Substitutions in a minibinder against an antirestriction protein

Target, an antirestriction protein from Pseudomonadota: MSTPRLYVGTYAKYNSGSIKGAWLDLDDYSDKDAFLEACKELHKDEADPELMFQDFEGFPRSYYSESSVSEELFAWIALDEDDRQLLEVYRENVDSDADIDRARDAFMGKADTKAEFAAQYLDDTCAFDGVPDWVKNYFDYEAYARDMEHDGITFARHDGDLWVFSND

Starting binder, 87 residues: MSEEESYEEGEELLEKLEEEVREILEELEEAEDPEEILEIYKEIREVMRKADEEVEGLKDAEELAEQLFDFRREVFREALKYLEERR

Here is the predicted structure of the unmutated complex.
């Protein structure tokens, strides 16, 4: 994804037939208030500019508003690439309104297949303690993964990886 | 008003919006300068508002608003291109 940025104009200039403004990179500002101060400085020829964000790049359209910026946008900008991808996958497959904390809490890991995840999960939870190794050769991990899915685990394919989330 | 009458009114509004989109596309083909392009931008914004507000609950109106949003971005970028090249 390219650098997150907004083209910052004003409604007054727009209504007079002007698109005078500038692209501002959102990464340059520590928070929403710092960004808005820069927008006012850009349009200091107006005593009380009513900002108009006429174009954007580098962030999901769901965060874009023509007339305002949200704390959620700046929270998203503060995420690293891995967390941005995690949030995207979680919202698309589990909860469209979730924040990153919810996505992190739900995330169980990645795997190549559902059966592989099931095998990893069973090993990690010591489910086969006291069971001879040869017995594992007959275990139906695909069936177990289907049971996990019915019991509130979501398996989501994204860019060749299988992402796994808990729905509790 | 009955749910049937409200639904039929929404479909009529959507048909009017689709006709307005056709007219906007014709204007875009003929636009040659930034002032014309900005007027087209204003028209797209108004049709989007109608699609969102006046025909809420119709799936086709939501799809139209998404298409118009993409057109709006393209139109604005074209206007910027002309201003940068001509200044």
């Amino acid at each position: 994804m390219s650098t997150p940025r907004l083209y910052v104009g004003t409604y007054a200039k727009y209504n007079s037939g002007s698109i005078k403004g500038a692209w501002l990179d959102l990464d340059d500002y520590s928070d929403k208030d710092a960004f808005l101060e820069a927008c006012k400085e850009l349009h200091k020829d107006e005593a009380d500019p009513e900002l108009m964000f006429q174009d954007f790049e580098g962030f999901p359209r769901s965060y874009y508003s023509e007339s305002s910026v949200s704390e959620e946008l700046f929270a998203w900008i503060a995420l690293d690439e891995d967390d941005r991808q995690l949030l995207e996958v979680y919202r698309e497959n589990v909860d469209s309104d979730a924040d990153i904390d919810r996505a992190r809490d739900a995330f169980m890991g990645k795997a190549d297949t559902k059966a592989e995840f099931a095998a990893q999960y069973l090993d990690d939870t010591c489910a086969f303690d006291g069971v001879p190794d040869w017995v594992k050769n007959y275990f139906d991990y695909e069936a177990y993964a289907r049971d996990m899915e019915h019991d509130g685990i979501t398996f989501a394919r994204h860019d060749g990886d299988l992402w796994v989330f808990s729905n509790d | 008003m009955s749910e049937e009458e409200s639904y039929e009114e929404g479909e009529e509004l959507l048909e009017k919006l689709e006709e307005e989109v056709r007219e906007i596309l014709e204007e875009l083909e003929e636009a040659e300068d930034p002032e014309e392009i900005l007027e087209i931008y204003k028209e797209i914004r108004e049709v989007m508002r109608k699609a969102d507000e006046e025909v809420e609950g119709l799936k086709d109106a939501e799809e139209l608003a998404e298409q118009l949003f993409d057109f709006r971005r393209e139109v604005f970028r074209e206007a910027l291109k002309y201003l940068e090249e001509r200044r």

The binder's second and third helices face the site. The target offers aromatic and nonpolar side chains (Y7, Y14, I19, F56, Y64), a loop around G17, and charged groups (D55, E57, R61, E66). All structures and binding effects here are model predictions, so experiments might show something different.

Each trial alters the template, meaning the best design so far. Residues belong to the binder unless marked as the target's.

Trial 1. What does F69W+R77Y+A79W do? In helix 3, F69 lies against target F56, R61 and Y64, and A79 grazes target I19. R77 forms salt bridges with target D55 and E57 and a hydrogen bond to the target F56 backbone. Result: The variant is a far poorer predicted binder, with no reliable placement on the target. Tyrosine cannot replace arginine's charge, and two tryptophans may crowd the interface, but these effects cannot be separated.

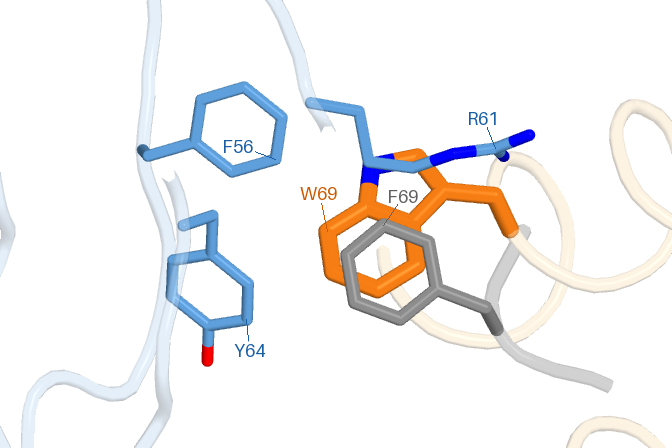
F69W beside target F56, R61 and Y64, with the old side chain gray, the new one orange and target residues blue. Here and below, any dashes link polar atoms that lie close in one sampled model; only those that persist from model to model count as bonds in the text.

Trial 2. How does L38E+L80K fare? L38 in helix 2 touches target G17 and I19, while L80 in helix 3 rests on target Y7 and I19. Result: The pair is predicted to impair binding greatly, and the binder's position becomes uncertain. Adding two charges around target I19 may be costly in this template, though that says little about either substitution alone.

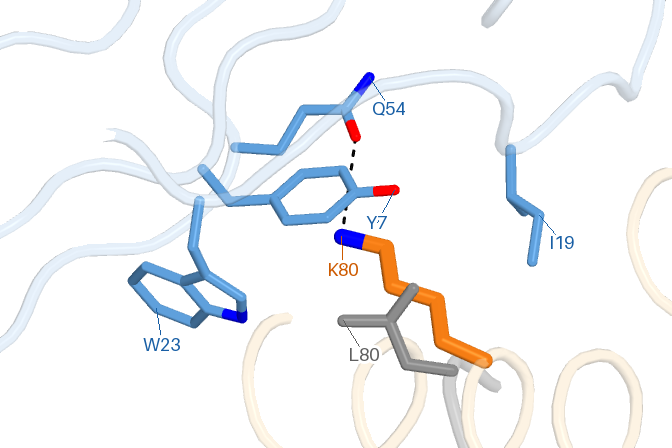
L80K with target Y7, I19, W23 and Q54.

Trial 3. What follows from F76P+L80F? F76 sits against target Y7, I19, Q54 and D55, and L80 shares Y7 and I19 one turn along helix 3. Result: Predicted binding is much poorer, and no dependable complex emerges. Proline removes a broad aromatic surface and a backbone hydrogen bond within the helix, making it a plausible cause, although the bulkier F80 could contribute.

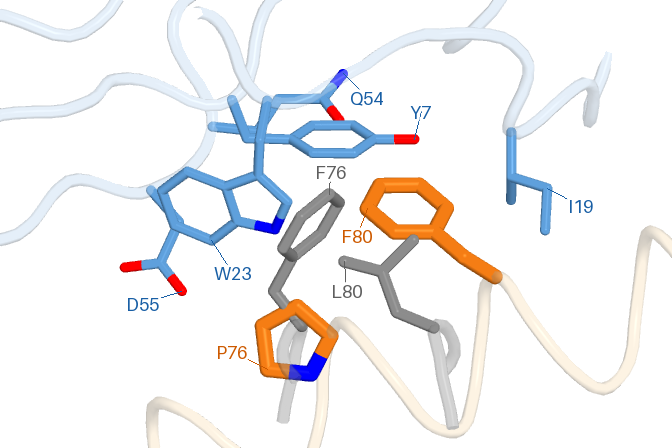
L80F and F76P with target Y7, I19, W23, Q54 and D55.

Trial 4. What happens with E66D+F69M+L80Q? E66 forms a salt bridge with target R61, F69 contacts target F56, R61 and Y64, and L80 covers target Y7 and I19. Result: These substitutions are predicted to impair binding. The shorter D66 hardly reaches target R61, M69 lies against target Y64 and E66, and Q80 keeps only target Y7. R77 also loses its backbone hydrogen bond. Several small losses probably outweigh the contacts gained by Y41 and R45.

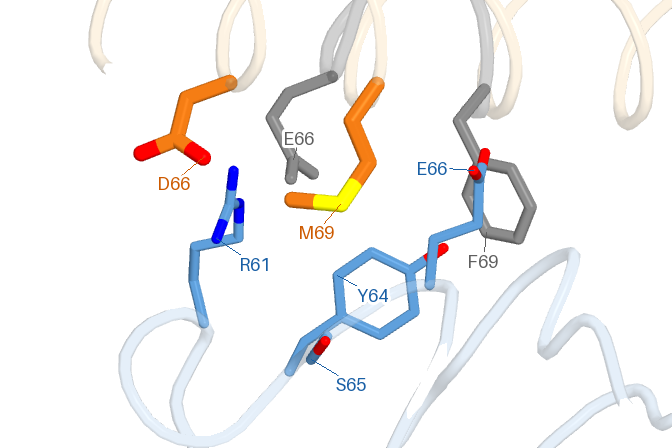
F69M and E66D near target R61, Y64, S65 and E66, with the old binder overlaid on the new pose.

Trial 5. How does A65G+R77N+L80I compare with the template? A65 brushes target R61, R77 bonds to target D55, E57 and F56, and L80 meets target Y7 and I19. Result: It is a much poorer predicted binder and has no settled docking position. Asparagine lacks the reach and charge for arginine's salt bridges. Glycine and the β-branched isoleucine also favor helices less than the residues they replace, which may add to the damage.

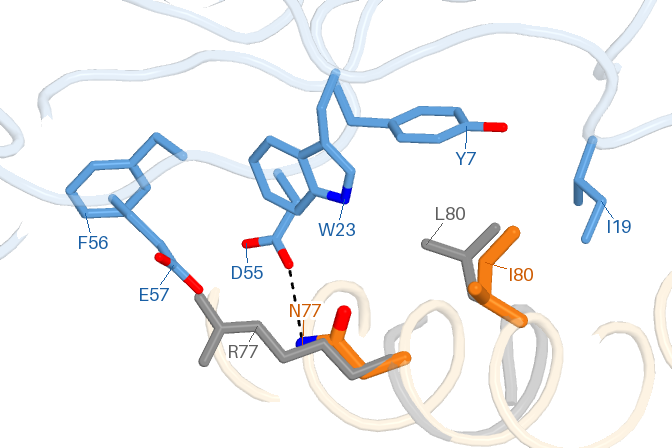
R77N and L80I with target Y7, I19, W23, D55, F56 and E57.

Trial 6. What is the effect of L38E+R45N, both in helix 2? L38 touches target G17 and I19. R45 lies along target Y14 and M52 and pairs with target E66. Result: The pair is predicted to improve binding and becomes the template. N45 contacts target Y14 and hydrogen-bonds to its backbone, while E38 keeps target G17. Y41 moves from target Y14 to G17, S18 and I19. A closer fit to this loop may repay the lost salt bridge. L38E also appears in trial 2, so its setting evidently matters.

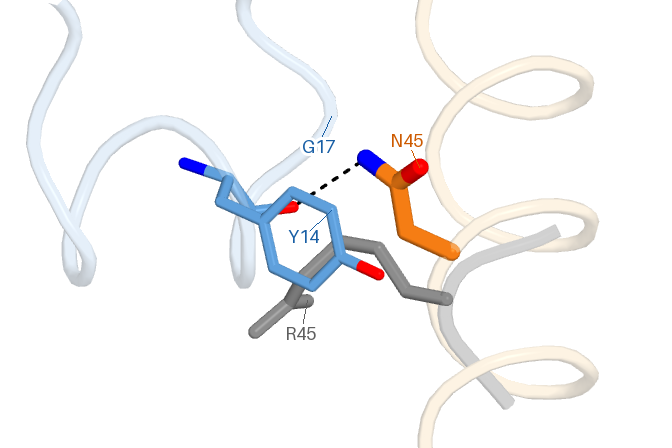
R45N near target Y14 and G17, with the old binder superimposed on the new pose.

Trial 7. What comes of Y41L+E66L+R77L? Y41 rests on target G17, S18 and I19, E66 pairs with target R61, and R77 with target D55 and E57. Result: Binding is predicted to be severely impaired, with no trustworthy arrangement of the complex. Leucine can form neither salt bridges nor side-chain hydrogen bonds, so the likely problem is nonpolar groups facing charged partners, perhaps compounded by losing the ring at 41.

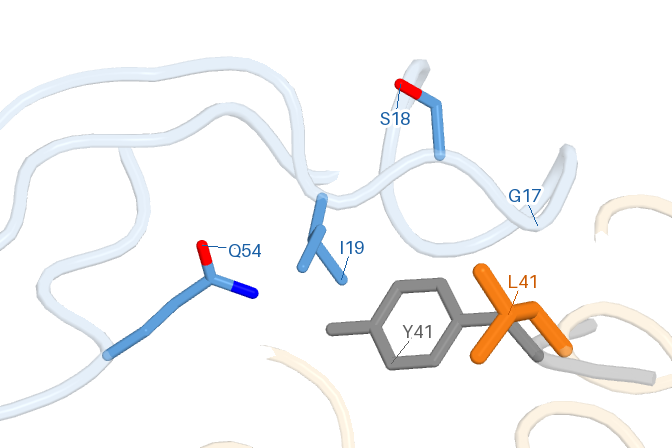
Y41L with target G17, S18, I19 and Q54.

Trial 8. Does F69D+R72W help or hurt? F69 lies against target F56, R61 and Y64, and R72, a turn away, forms a salt bridge with target E66. Result: The variant is a poorer predicted binder. The pose shifts, D69 holds no lasting contact, and W72 leans on target Y14. R73 takes over the bridge to target E66, while Y41 leaves target S18 and I19. The new contacts apparently do not make up for the old ones.

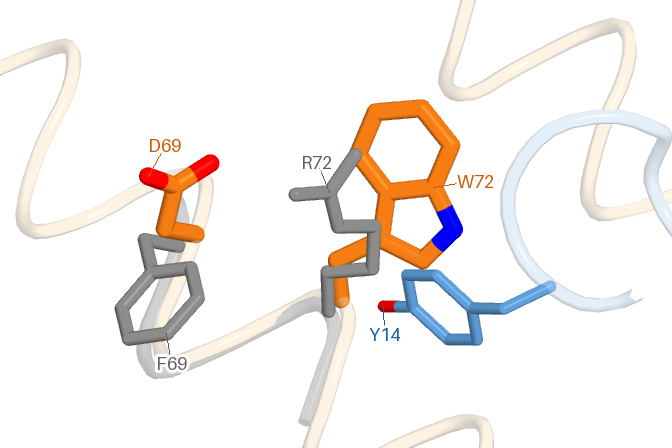
F69D and R72W with target Y14, the old binder overlaid on the new pose.

Trial 9. What about F69D+F76L+L80F? F69 meets target F56, R61 and Y64, F76 spans target Y7, I19, Q54 and D55, and L80 adjoins it on target Y7 and I19. Result: A large impairment of binding is predicted, and the docking is uncertain. The loss exceeds that in trial 8, which shares F69D, hinting that a ring at 80 cannot stand in for the ring at 76.

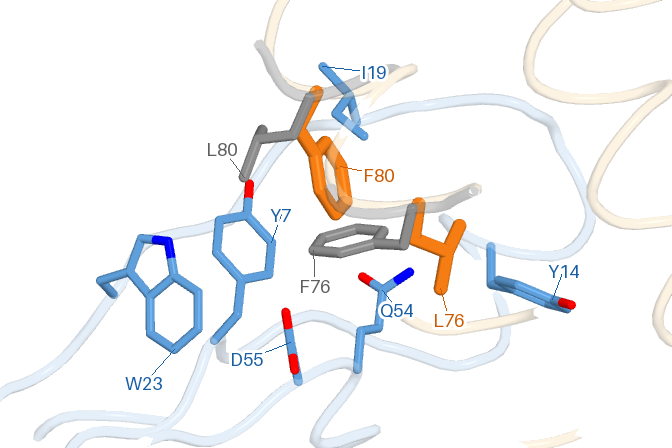
L80F and F76L near target Y7, Y14, I19, W23, Q54 and D55, with the variant laid onto the earlier design's pose.

Trial 10. What does E38D+M48L+R72Y do? E38 touches target G17, M48 lightly contacts target Y14, and R72 pairs with target E66. Result: This is a far poorer predicted binder, lacking a credible placement. The first two substitutions are chemically mild, so suspicion falls on losing the positive charge opposite target E66, though the trial does not isolate it.

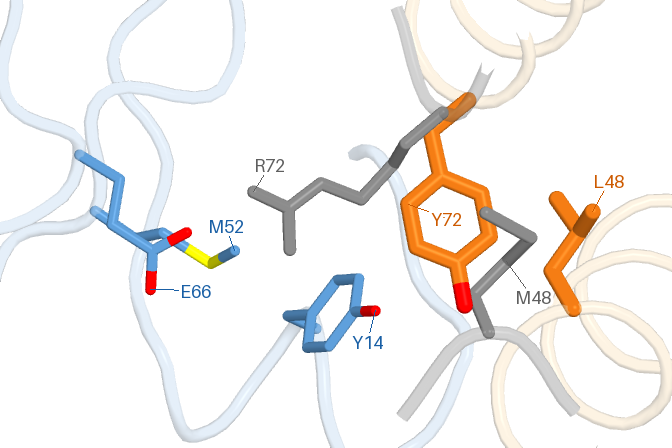
R72Y and M48L with target Y14, M52 and E66.

Trial 11. How does L17T+L83A fare? L17 in helix 1 has no regular contact with the target, and L83, late in helix 3, touches target I19. Result: Predicted binding is essentially unchanged, and the template stays. T17 still makes no lasting contact, A83 only grazes target I19, and R77 loses its bridge to target E57. Neither that bridge nor a large side chain at 83 seems essential.

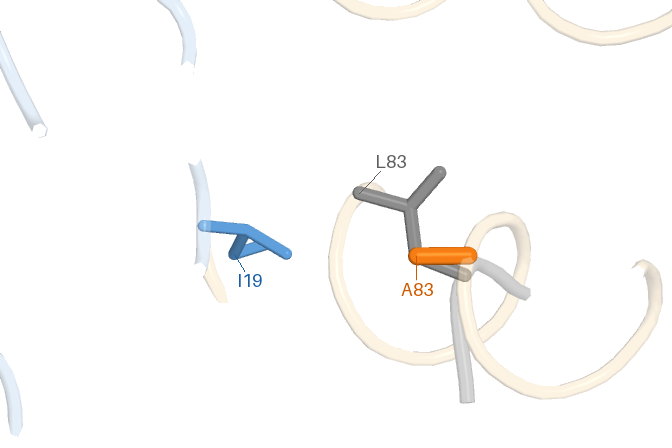
L83A beside target I19.

Trial 12. What happens with F76L+L80W? Both original residues lie on target Y7 and I19, and F76 also reaches target Q54 and D55. Result: The pair is predicted to impair binding sharply, leaving the binder without a well-defined position. As in trials 3 and 9, position 76 shrinks while 80 grows. The surface probably needs bulk in a particular place, although the two effects remain entangled.

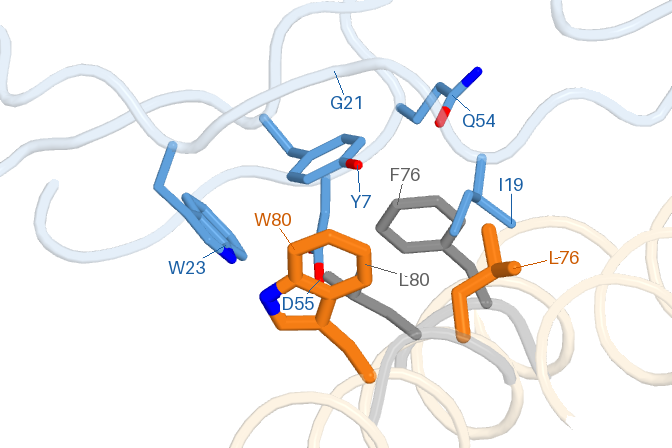
L80W and F76L with target Y7, I19, G21, W23, Q54 and D55.

Trial 13. What follows from Y41F+R77W? Y41 lies along target G17, S18 and I19, and R77 bonds to target D55, E57 and the F56 backbone. Result: The variant is a much poorer predicted binder, and its placement is unresolved. Y41F removes only a hydroxyl, whereas R77W puts a bulky neutral ring by acidic groups. The latter seems the likelier cause, but the hydroxyl may matter too.

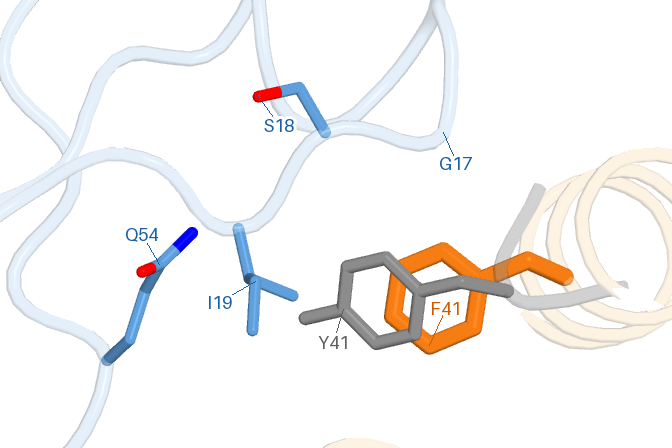
Y41F with target G17, S18, I19 and Q54.

Trial 14. How does F76M+R77K+R87Q compare? F76 contacts target Y7, I19, Q54 and D55, R77 engages target D55, E57 and F56, and the terminal R87 has no steady partner. Result: Binding is predicted to be greatly impaired. Yet M76 touches the same four residues, K77 keeps the bridge to target D55, and Q87 remains free. D70 replaces E66 as the partner of target R61, and R73 loses a backbone hydrogen bond and nears that same positive residue. These contacts do not readily explain so large a loss. The flat shapes of phenylalanine and arginine's guanidinium group may matter.

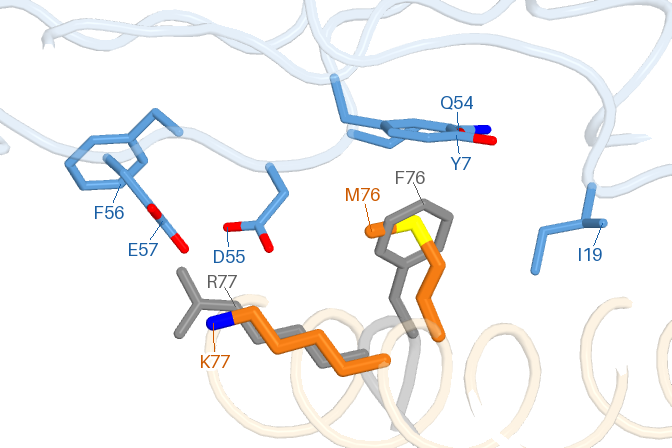
F76M and R77K with target Y7, I19, Q54, D55, F56 and E57.

Trial 15. What is the effect of E66Q+R72A? The binder's E66 pairs with target R61, and R72 with the target's own E66. Result: Predicted binding is far poorer, with no convincing docked structure. Both substitutions remove a charge, which suggests that at least one of these salt bridges helps position helix 3.

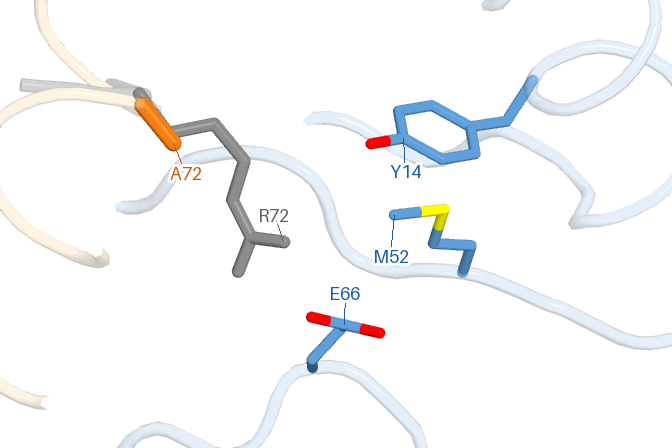
R72A with target Y14, M52 and E66.

Trial 16. What comes of V55L+R72K+L80K? V55 in helix 2 makes no regular target contact, R72 pairs with target E66, and L80 rests on target Y7 and I19. Result: The variant is a better predicted binder and becomes the template. K72 keeps the salt bridge and also lies against target E66. K80 contacts target Y7 and I19, presumably through its hydrocarbon stem, while L55 still has no target partner. Y41 regains target Y14, but R73 loses its bridge to target D55 and D52 nears the like-charged target E66. With such mixed changes, no single substitution earns the credit.

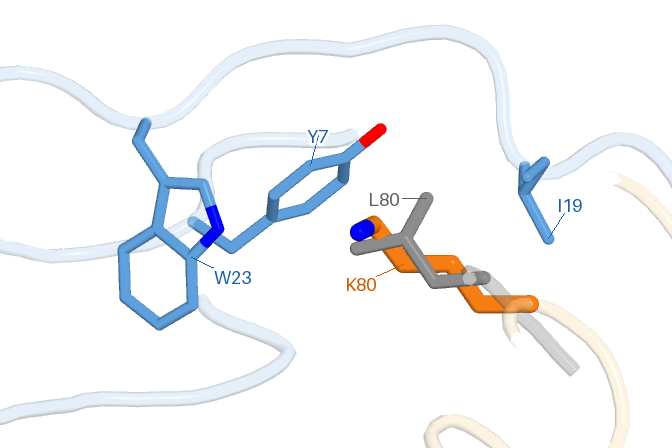
L80K with target Y7, I19 and W23.

The best design overall carries L38E+R45N+V55L+R72K+L80K, from trials 6 and 16. It is a far better predicted binder than the start, and its interface is modelled with confidence. It contains both substitutions from trial 2, so a poor combination need not rule out its parts in another setting.

Final binder: MSEEESYEEGEELLEKLEEEVREILEELEEAEDPEEIEEIYKEINEVMRKADEELEGLKDAEELAEQLFDFKREVFREAKKYLEERR

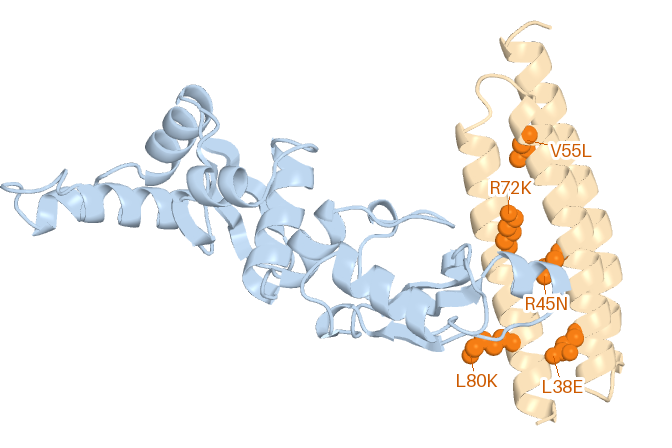
The final complex, with the target pale blue, the binder pale orange and side chains that differ from the start as orange spheres.

The predictions favor an interface centered on helix 3, with phenylalanine at 76 over target Y7, I19, Q54 and D55, and arginine at 77 paired with target D55. Every variant altering either is a far poorer predicted binder, although each also carries other substitutions. Nearby, they favor phenylalanine at 69 against target Y64, a positive side chain at 72 for target E66, and glutamate at 66 for target R61. Position 80 accommodates leucine or, in the final setting, lysine, while 83 tolerates alanine.

On helix 2, the favored arrangement has Y41 against target Y14, G17 and I19 and hydrogen-bonded to target Q54, N45 bonded to the target Y14 backbone, and E38 beside target G17. The predictions argue against neutralizing 66, 72 or 77, replacing the rings at 41, 69 or 76, and shifting aromatic bulk from 76 to 80.